User: A tyrosine sits in the short C-terminal tail of this target, 5-hydroxyisourate hydrolase. How does the nanobody meet it and the neighbouring surface?

Target: MGSEAKHDPKTATLSSHVLDTSLGTPGKALSMKLFVQNEDGSYKALSSHKTNSDGRVKGFPTLVAGVYKLVFDTDGYYKAMNTECFYPECSVVFRTKLGEHYHVPLLVSPFGYTTYRGS

Starting nanobody: EVQLVESGGGLVQPGGSLRLSCAASGFTFSIAVMAWFRQAPGKEREGVSGIFLDNGSTYYADSVKGRFTISSDNAKNTVYLQMNSLRPEDTAVYYCARFTIVGVPGKDPLIKSYWGKGTLVTVSS

Backbone model:
């Protein structure tokens, strides 16, 4: 992708950032999967990702307009730390429009999470 | 202008109780987690308890479960940590923290962390 592919009004872009509120640090090495919703309401897997040392994911695919689901493997994350997590997973379902950027942050602990779309 | 102010620390005998308070001011957005951390001399800071302000969910470190209770008064922008059955190993500076998502026009939202200056709890005979 050259500089001309940075912005494409026929696509949407996605980013994510995880903070582990129980540690007060970025949620490093947390796995997640991205899905797109089919016309029948079921979900098709698109890609898998893991947060970096800053708790961020780089390299989500570009998206089209649609309904998507981002599933965070919070159970696997906390199991790696010998901590029980109430949630087998946490998920966020969201809609996209062409020409827009979407950031899906996650504030997480073993027994709670919250998110919202920023600007 | 953003402030977290802890209070309620002090000297208490083993088996005693204290209630810590953390008053938050200067925040323009209310989706946040408020949490207590502690740091004993010569040790790393560790998480104690937290509360998700939007839904009331709470979590506790194993070392304090059943003895400590976190609660919030959202009208006063204040969270509390009730500490019962205190032990000498609970001696530490207790810090209030707030983790929040801050929107920036035209940019990704930021997750921001804010920390108070701490309040000392000493558990000793």
């Amino acid at each position: 992708m050259g500089s001309e592919a940075k912005h494409d009004p026929k696509t949407a872009t996605l980013s994510s950032h995880v903070l582990d509120t129980s540690l007060g640090t970025p949620g490093k090495a947390l796995s997640m999967k991205l899905f797109v919703q089919n016309e029948d309401g079921s979900y098709k897997a698109l890609s898998s990702h893991k947060t970096n040392s800053d708790g961020r994911v780089k390299g989500f695919p570009t998206l089209v307009a649609g309904v998507y689901k981002l599933v965070f493997d919070t159970d696997g994350y906390y199991k790696a730390m010998n901590t029980e997590c109430f949630y087998p997973e946490c998920s966020v379902v969201f809609r996209t429009k062409l020409g827009e950027h979407y950031h899906v942050p996650l504030l997480v602990s073993p027994f709670g999470y919250t998110t919202y779309r920023g600007s | 202008e953003v402030q977290l102010v802890e209070s309620g620390g002090g000297l208490v005998q083993p088996g005693g109780s204290l209630r810590l308070s953390c008053a938050a001011s200067g925040f323009t957005f209310s989706i946040a987690v408020m949490a207590w951390f502690r740091q004993a001399p010569g040790k790393e800071r560790e998480g104690v308890s937290g509360i998700f302000l939007d839904n009331g969910s709470t979590y506790y470190a194993d070392s304090v479960k059943g003895r400590f209770t976190i609660s919030s008064d959202n009208a006063k922008n204040t969270v509390y940590l009730q500490m019962n059955s205190l032990r000498p190993e609970d001696t530490a500076v207790y810090y209030c923290a707030r983790f929040t998502i801050v929107g920036v026009p035209g940019k990704d939202p930021l997750i921001k962390s804010y920390w108070g200056k701490g309040t000392l709890v000493t558990v000793s005979s």

Expert: That tyrosine is the target's Y116, and the binder's I31 and I101 rest against it. The binder also covers a largely nonpolar strand surface around L19, P105 and L107, and the loop at T21. Numbering runs sequentially along each chain, without an antibody scheme. All structures and binding outcomes here are predicted, and none is measured.

User: Could G103N with L110E, both in CDR3, cost the binder some of its grip?

Expert: No, the predicted grip tightens. Glycine makes no steady contact, whereas N103 lies against the target's G118 and S119 and hydrogen-bonds to the S119 backbone. L110 only grazes the target's R56, but glutamate forms a salt bridge with it. Either mutation could account for the gain, and both enter the baseline, the best design so far.

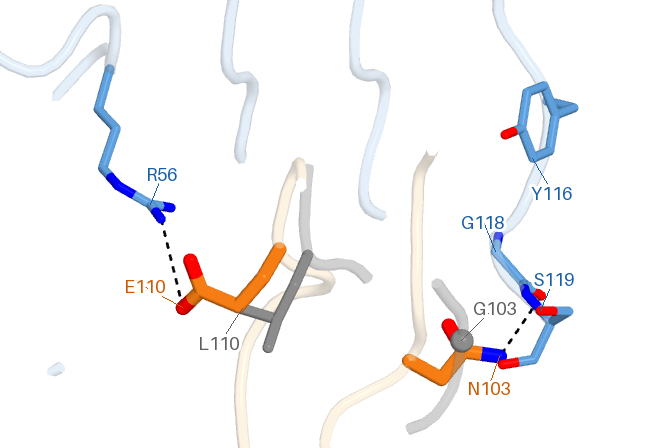
G103N and L110E near the target's R56, Y116, G118 and S119, with old side chains gray, new ones orange and target residues blue. In every panel, a dashed line is a polar contact in that particular model; the description keeps to bonds found in a majority of the models.

User: Might the variant with Y59T in CDR2 and T100I in CDR3 bind more poorly?

Expert: Yes, much poorer binding is expected, and no reliable pose emerges. In the baseline, Y59 hydrogen-bonds to the target's T21 and leans on S22 and S109, while T100 hydrogen-bonds to Y116. Threonine probably lacks tyrosine's reach, and isoleucine has no hydroxyl, but their effects can't be separated here.

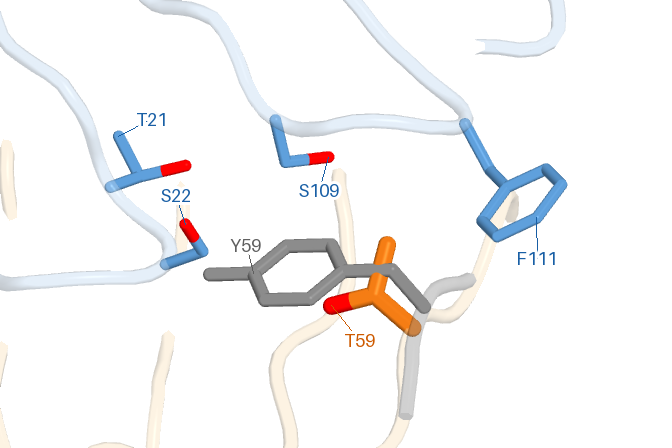
Y59T beside the target's T21, S22, S109 and F111.

User: Assess whether A32G in CDR1 with P109H in CDR3 damages binding.

Expert: It doesn't; predicted binding improves. Position 32 brushes the target's Y116 either way. H109 keeps proline's contact with the target's H103, adds a backbone hydrogen bond to it and reaches G118, though the binder's N103 loses a bond to S119. Replacing proline frees a backbone NH, which may help. Both mutations carry forward, with neither tested alone.

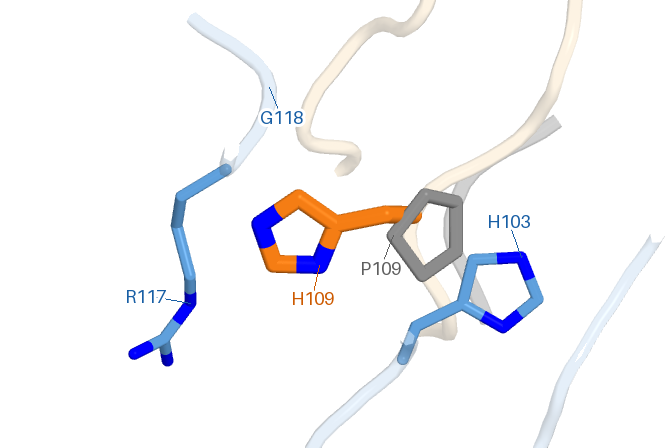
P109H with the target's H103, R117 and G118.

User: Judge the F52Y variant, in CDR2: does binding drop?

Expert: Yes, it drops sharply in the prediction, leaving no trustworthy pose. F52 nestles against the target's L107, S109 and G112 through T114. Tyrosine adds only a hydroxyl, so this spot probably lacks the room or a polar partner for it.

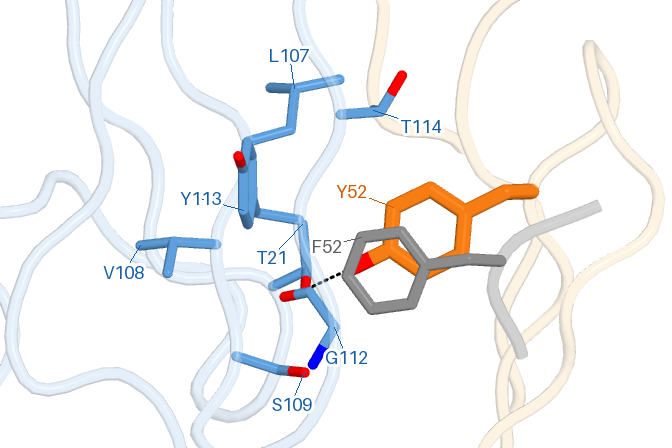
F52Y among the target's T21, L107 to S109 and G112 to T114.

User: Up, down, or flat: binding after D54N in CDR2 and I111F in CDR3?

Expert: Down, as modelled. D54 hydrogen-bonds to the target's T114, which neutral asparagine hardly reaches. I111 covers the target's H17, V18, L19, P105 and L107; phenylalanine misses P105, and the binder's V33 slips off L107. A lost bond, an ill-fitting ring or both could be responsible.

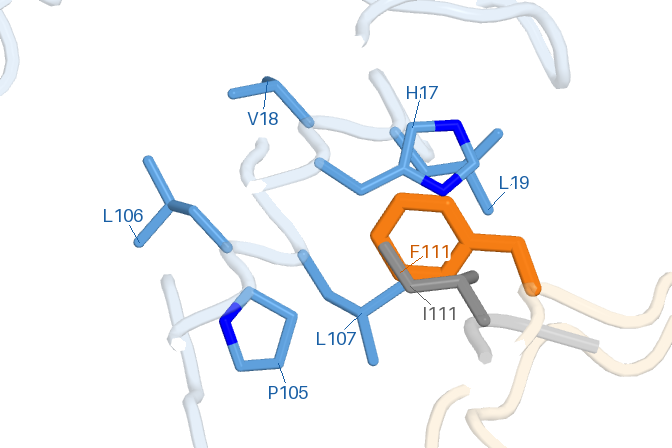
I111F against the target's H17 to L19 and P105 to L107.

User: What's the binding outcome of I101L with I111P, both in CDR3?

Expert: A predicted reduction. L101 keeps isoleucine's contacts with the target's P105, L107 and Y116 but gives up G118. P111 loses V18 and P105, and several contacts elsewhere shift. Both replacements are nonpolar, which suggests that shape matters on this surface too.

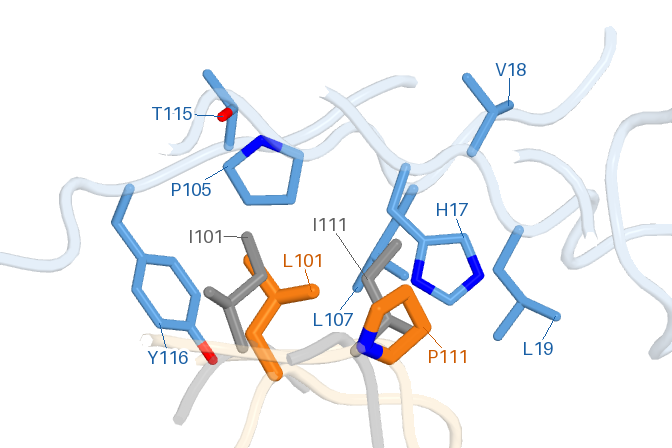
I101L and I111P near the target's H17 to L19, P105, L107, T115 and Y116.

User: Could V33N, in CDR1, loosen the grip?

Expert: Yes, the predicted grip loosens greatly, and no dependable pose is found. V33 fits against the target's T21 and L107. An amide there would probably shed water without finding hydrogen bonds in return.

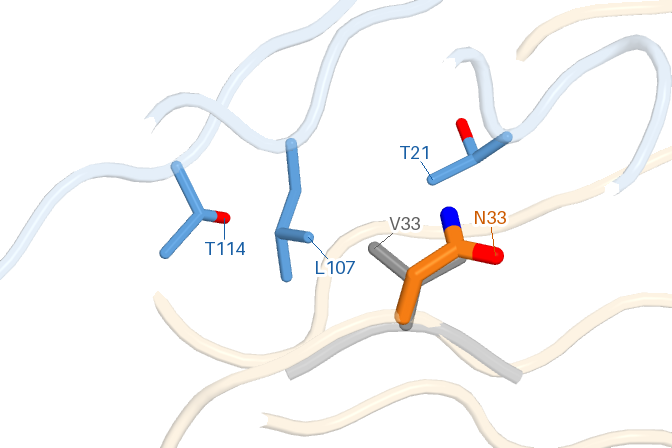
V33N next to the target's T21, L107 and T114.

User: Might the V33E variant be expected to bind more poorly?

Expert: Yes, far poorer binding is expected, again without a credible pose. Glutamate puts a longer, charged side chain where valine meets the target's T21 and L107. Together with V33N, this suggests a need for something compact and nonpolar.

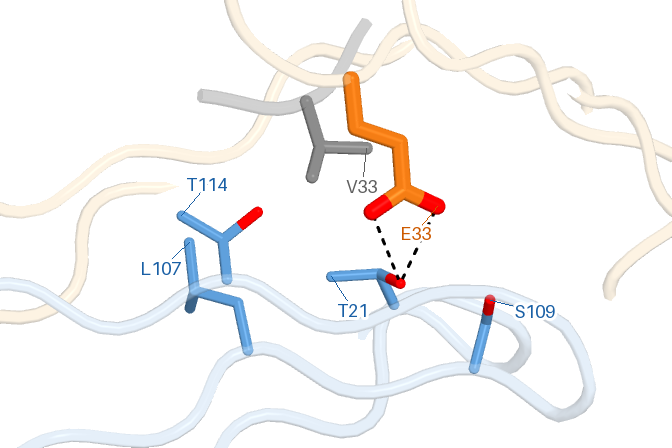
V33E next to the target's T21, L107, S109 and T114.

User: Assess whether T100D damages binding.

Expert: It doesn't; computed binding improves. Aspartate keeps threonine's hydrogen bond to the target's Y116, and its carboxylate may be the stronger acceptor. The binder's F99 gains contact with L107, and D108 bonds to the backbone of the target's H103, although H109 stops pressing against that histidine. T100D joins the baseline.

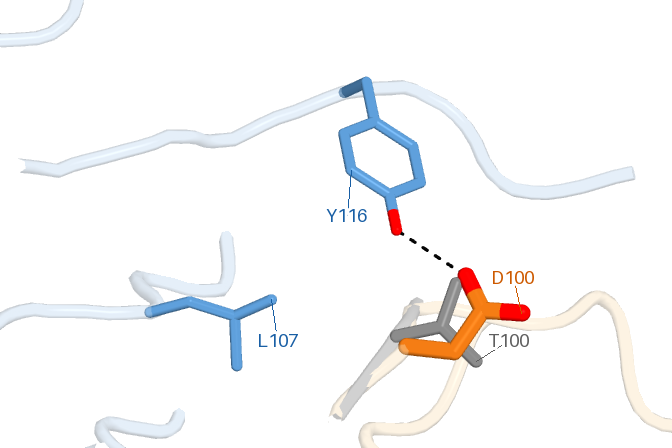
T100D with the target's L107 and Y116.

User: Judge the variant with I31V in CDR1 and F99L in CDR3: does binding drop?

Expert: Yes, it is predicted to drop. V31 still touches the target's Y116. L99 retains T21 and G24 but loses phenylalanine's contacts with L19 and L107, and the binder's I101 stops resting on T115 and Y116. New CDR2 contacts apparently don't compensate. The smaller side chains may underfill the interface, though neither is tested separately.

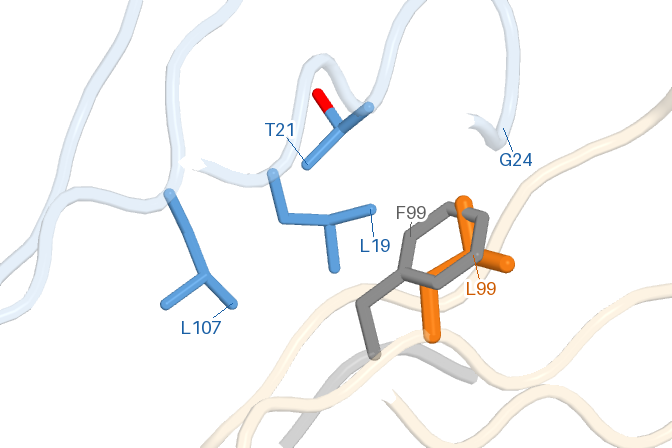
F99L over the target's L19, T21, G24 and L107.

User: Up, down, or flat: binding after Y59Q and I111T?

Expert: Down, by the prediction. Q59 trades tyrosine's bonds and packing at the target's T21 loop for a hydrogen bond to S109. T111 gains hydrogen bonds to H17 but lets go of V18 and P105. The new polar contacts seem not to repay what the pair gives up.

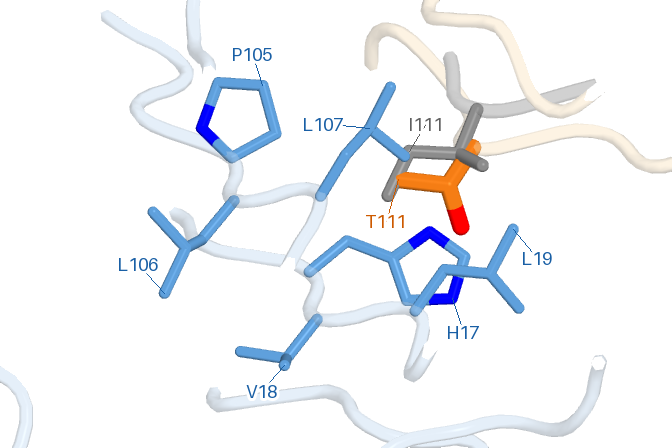
I111T against the target's H17 to L19 and P105 to L107.

User: What's the binding outcome of S57R, in CDR2?

Expert: A large predicted reduction. Serine skims the target's F111 and G112, while arginine lies against both and bonds to the F111 backbone. Yet the binder's D100 and I101 both lose their hydrogen bonds to Y116, and N103 leaves S119. The long side chain may shift the binder enough to disturb CDR3's hold on the tail.

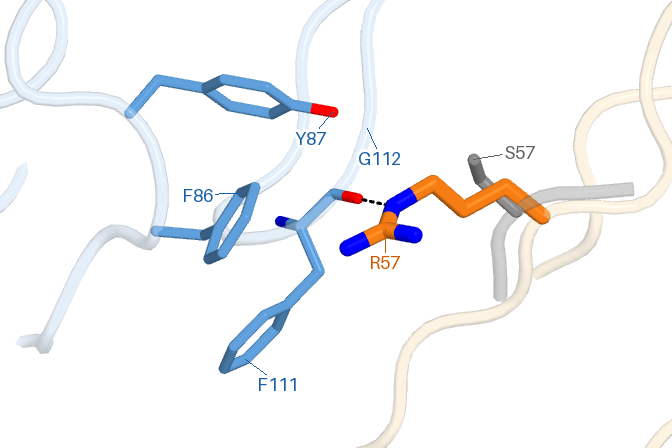
S57R near the target's F86, Y87, F111 and G112.

User: Could Y59L with N103H cost the binder some grip?

Expert: Yes, the modelled grip loosens severely, and the pose becomes uncertain. Leucine can't make tyrosine's hydrogen bonds to the target's T21, and histidine brings a bulkier group to where asparagine meets S119. Every variant replacing Y59 fares worse, but each also carries a second mutation.

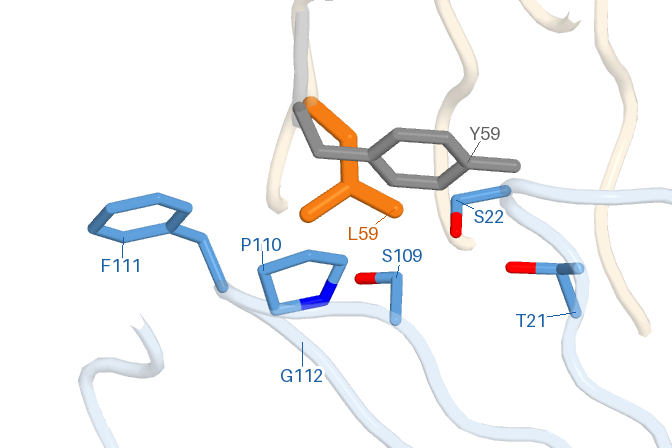
Y59L, laid onto the earlier design's pose, beside the target's T21, S22 and S109 to G112.

User: Might the variant with D100Y and I111L bind more poorly?

Expert: Yes, much poorer binding is expected. Y100 loses aspartate's bond to the target's Y116, making only glancing contact with it and L107. L111 keeps H17 and L19 but swaps V18, P105 and L107 for P26. Both changes plausibly hurt.

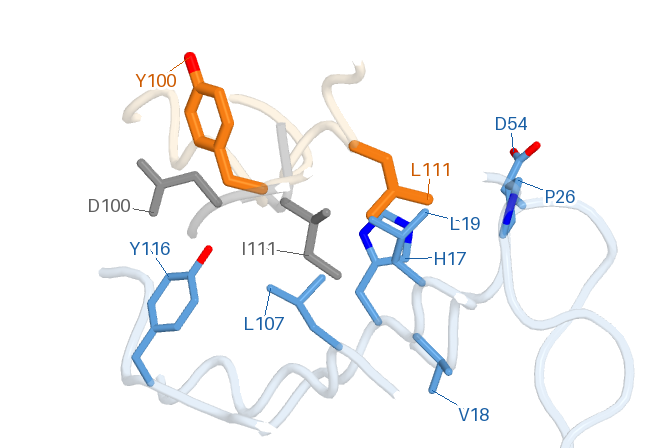
D100Y and I111L with the target's H17 to L19, P26, D54, L107 and Y116.

User: Assess whether D100I damages binding.

Expert: It does; predicted binding suffers. Isoleucine loses the hydrogen bond to the target's Y116, and the F99 and D108 contacts gained with aspartate disappear, despite small gains elsewhere. The pose survives, hinting that Y59T contributes to the collapse seen alongside T100I, although the backgrounds differ.

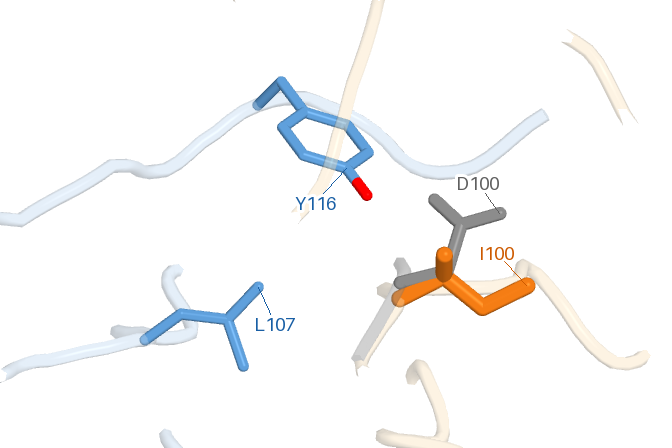
D100I with the target's L107 and Y116.

User: Which design comes out best, and what does this target want?

Expert: The best carries A32G, T100D, G103N, P109H and L110E. It is predicted to bind far better than the start, with a confidently modelled interface.

Final nanobody: EVQLVESGGGLVQPGGSLRLSCAASGFTFSIGVMAWFRQAPGKEREGVSGIFLDNGSTYYADSVKGRFTISSDNAKNTVYLQMNSLRPEDTAVYYCARFDIVNVPGKDHEIKSYWGKGTLVTVSS

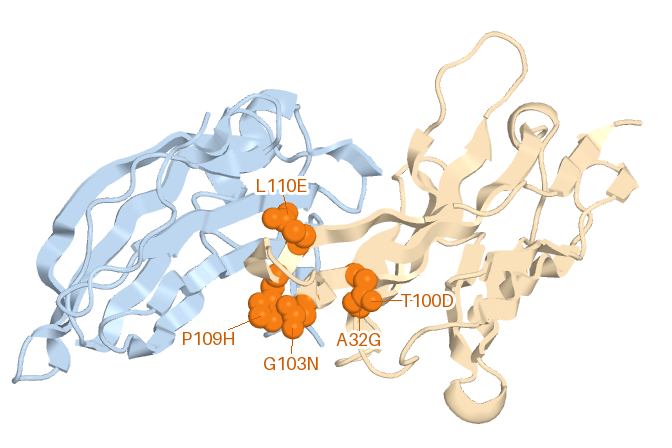
The whole final complex, with the target pale blue, the binder pale orange and side chains that differ from the start as orange spheres.

The predictions favor a closely fitted nonpolar core, with the binder's V33, F52, F99, I101 and I111 covering the target's strands around L19, P105 and L107. The binder's Y59 and framework F37 hold the T21 loop. Around this core they favor polar partners: D100 for the target's Y116, D54 for T114 and E110 for R56, with N103 and H109 along the tail.

The clearest things to avoid, from single mutations, are polar or charged side chains at binder position 33, an added hydroxyl at 52, arginine at 57 and loss of the hydrogen bond at 100. Paired mutations suggest, less firmly, keeping tyrosine at 59, phenylalanine at 99 and isoleucine at 111. New contacts are favored when they leave the core and the bonds to Y116 intact.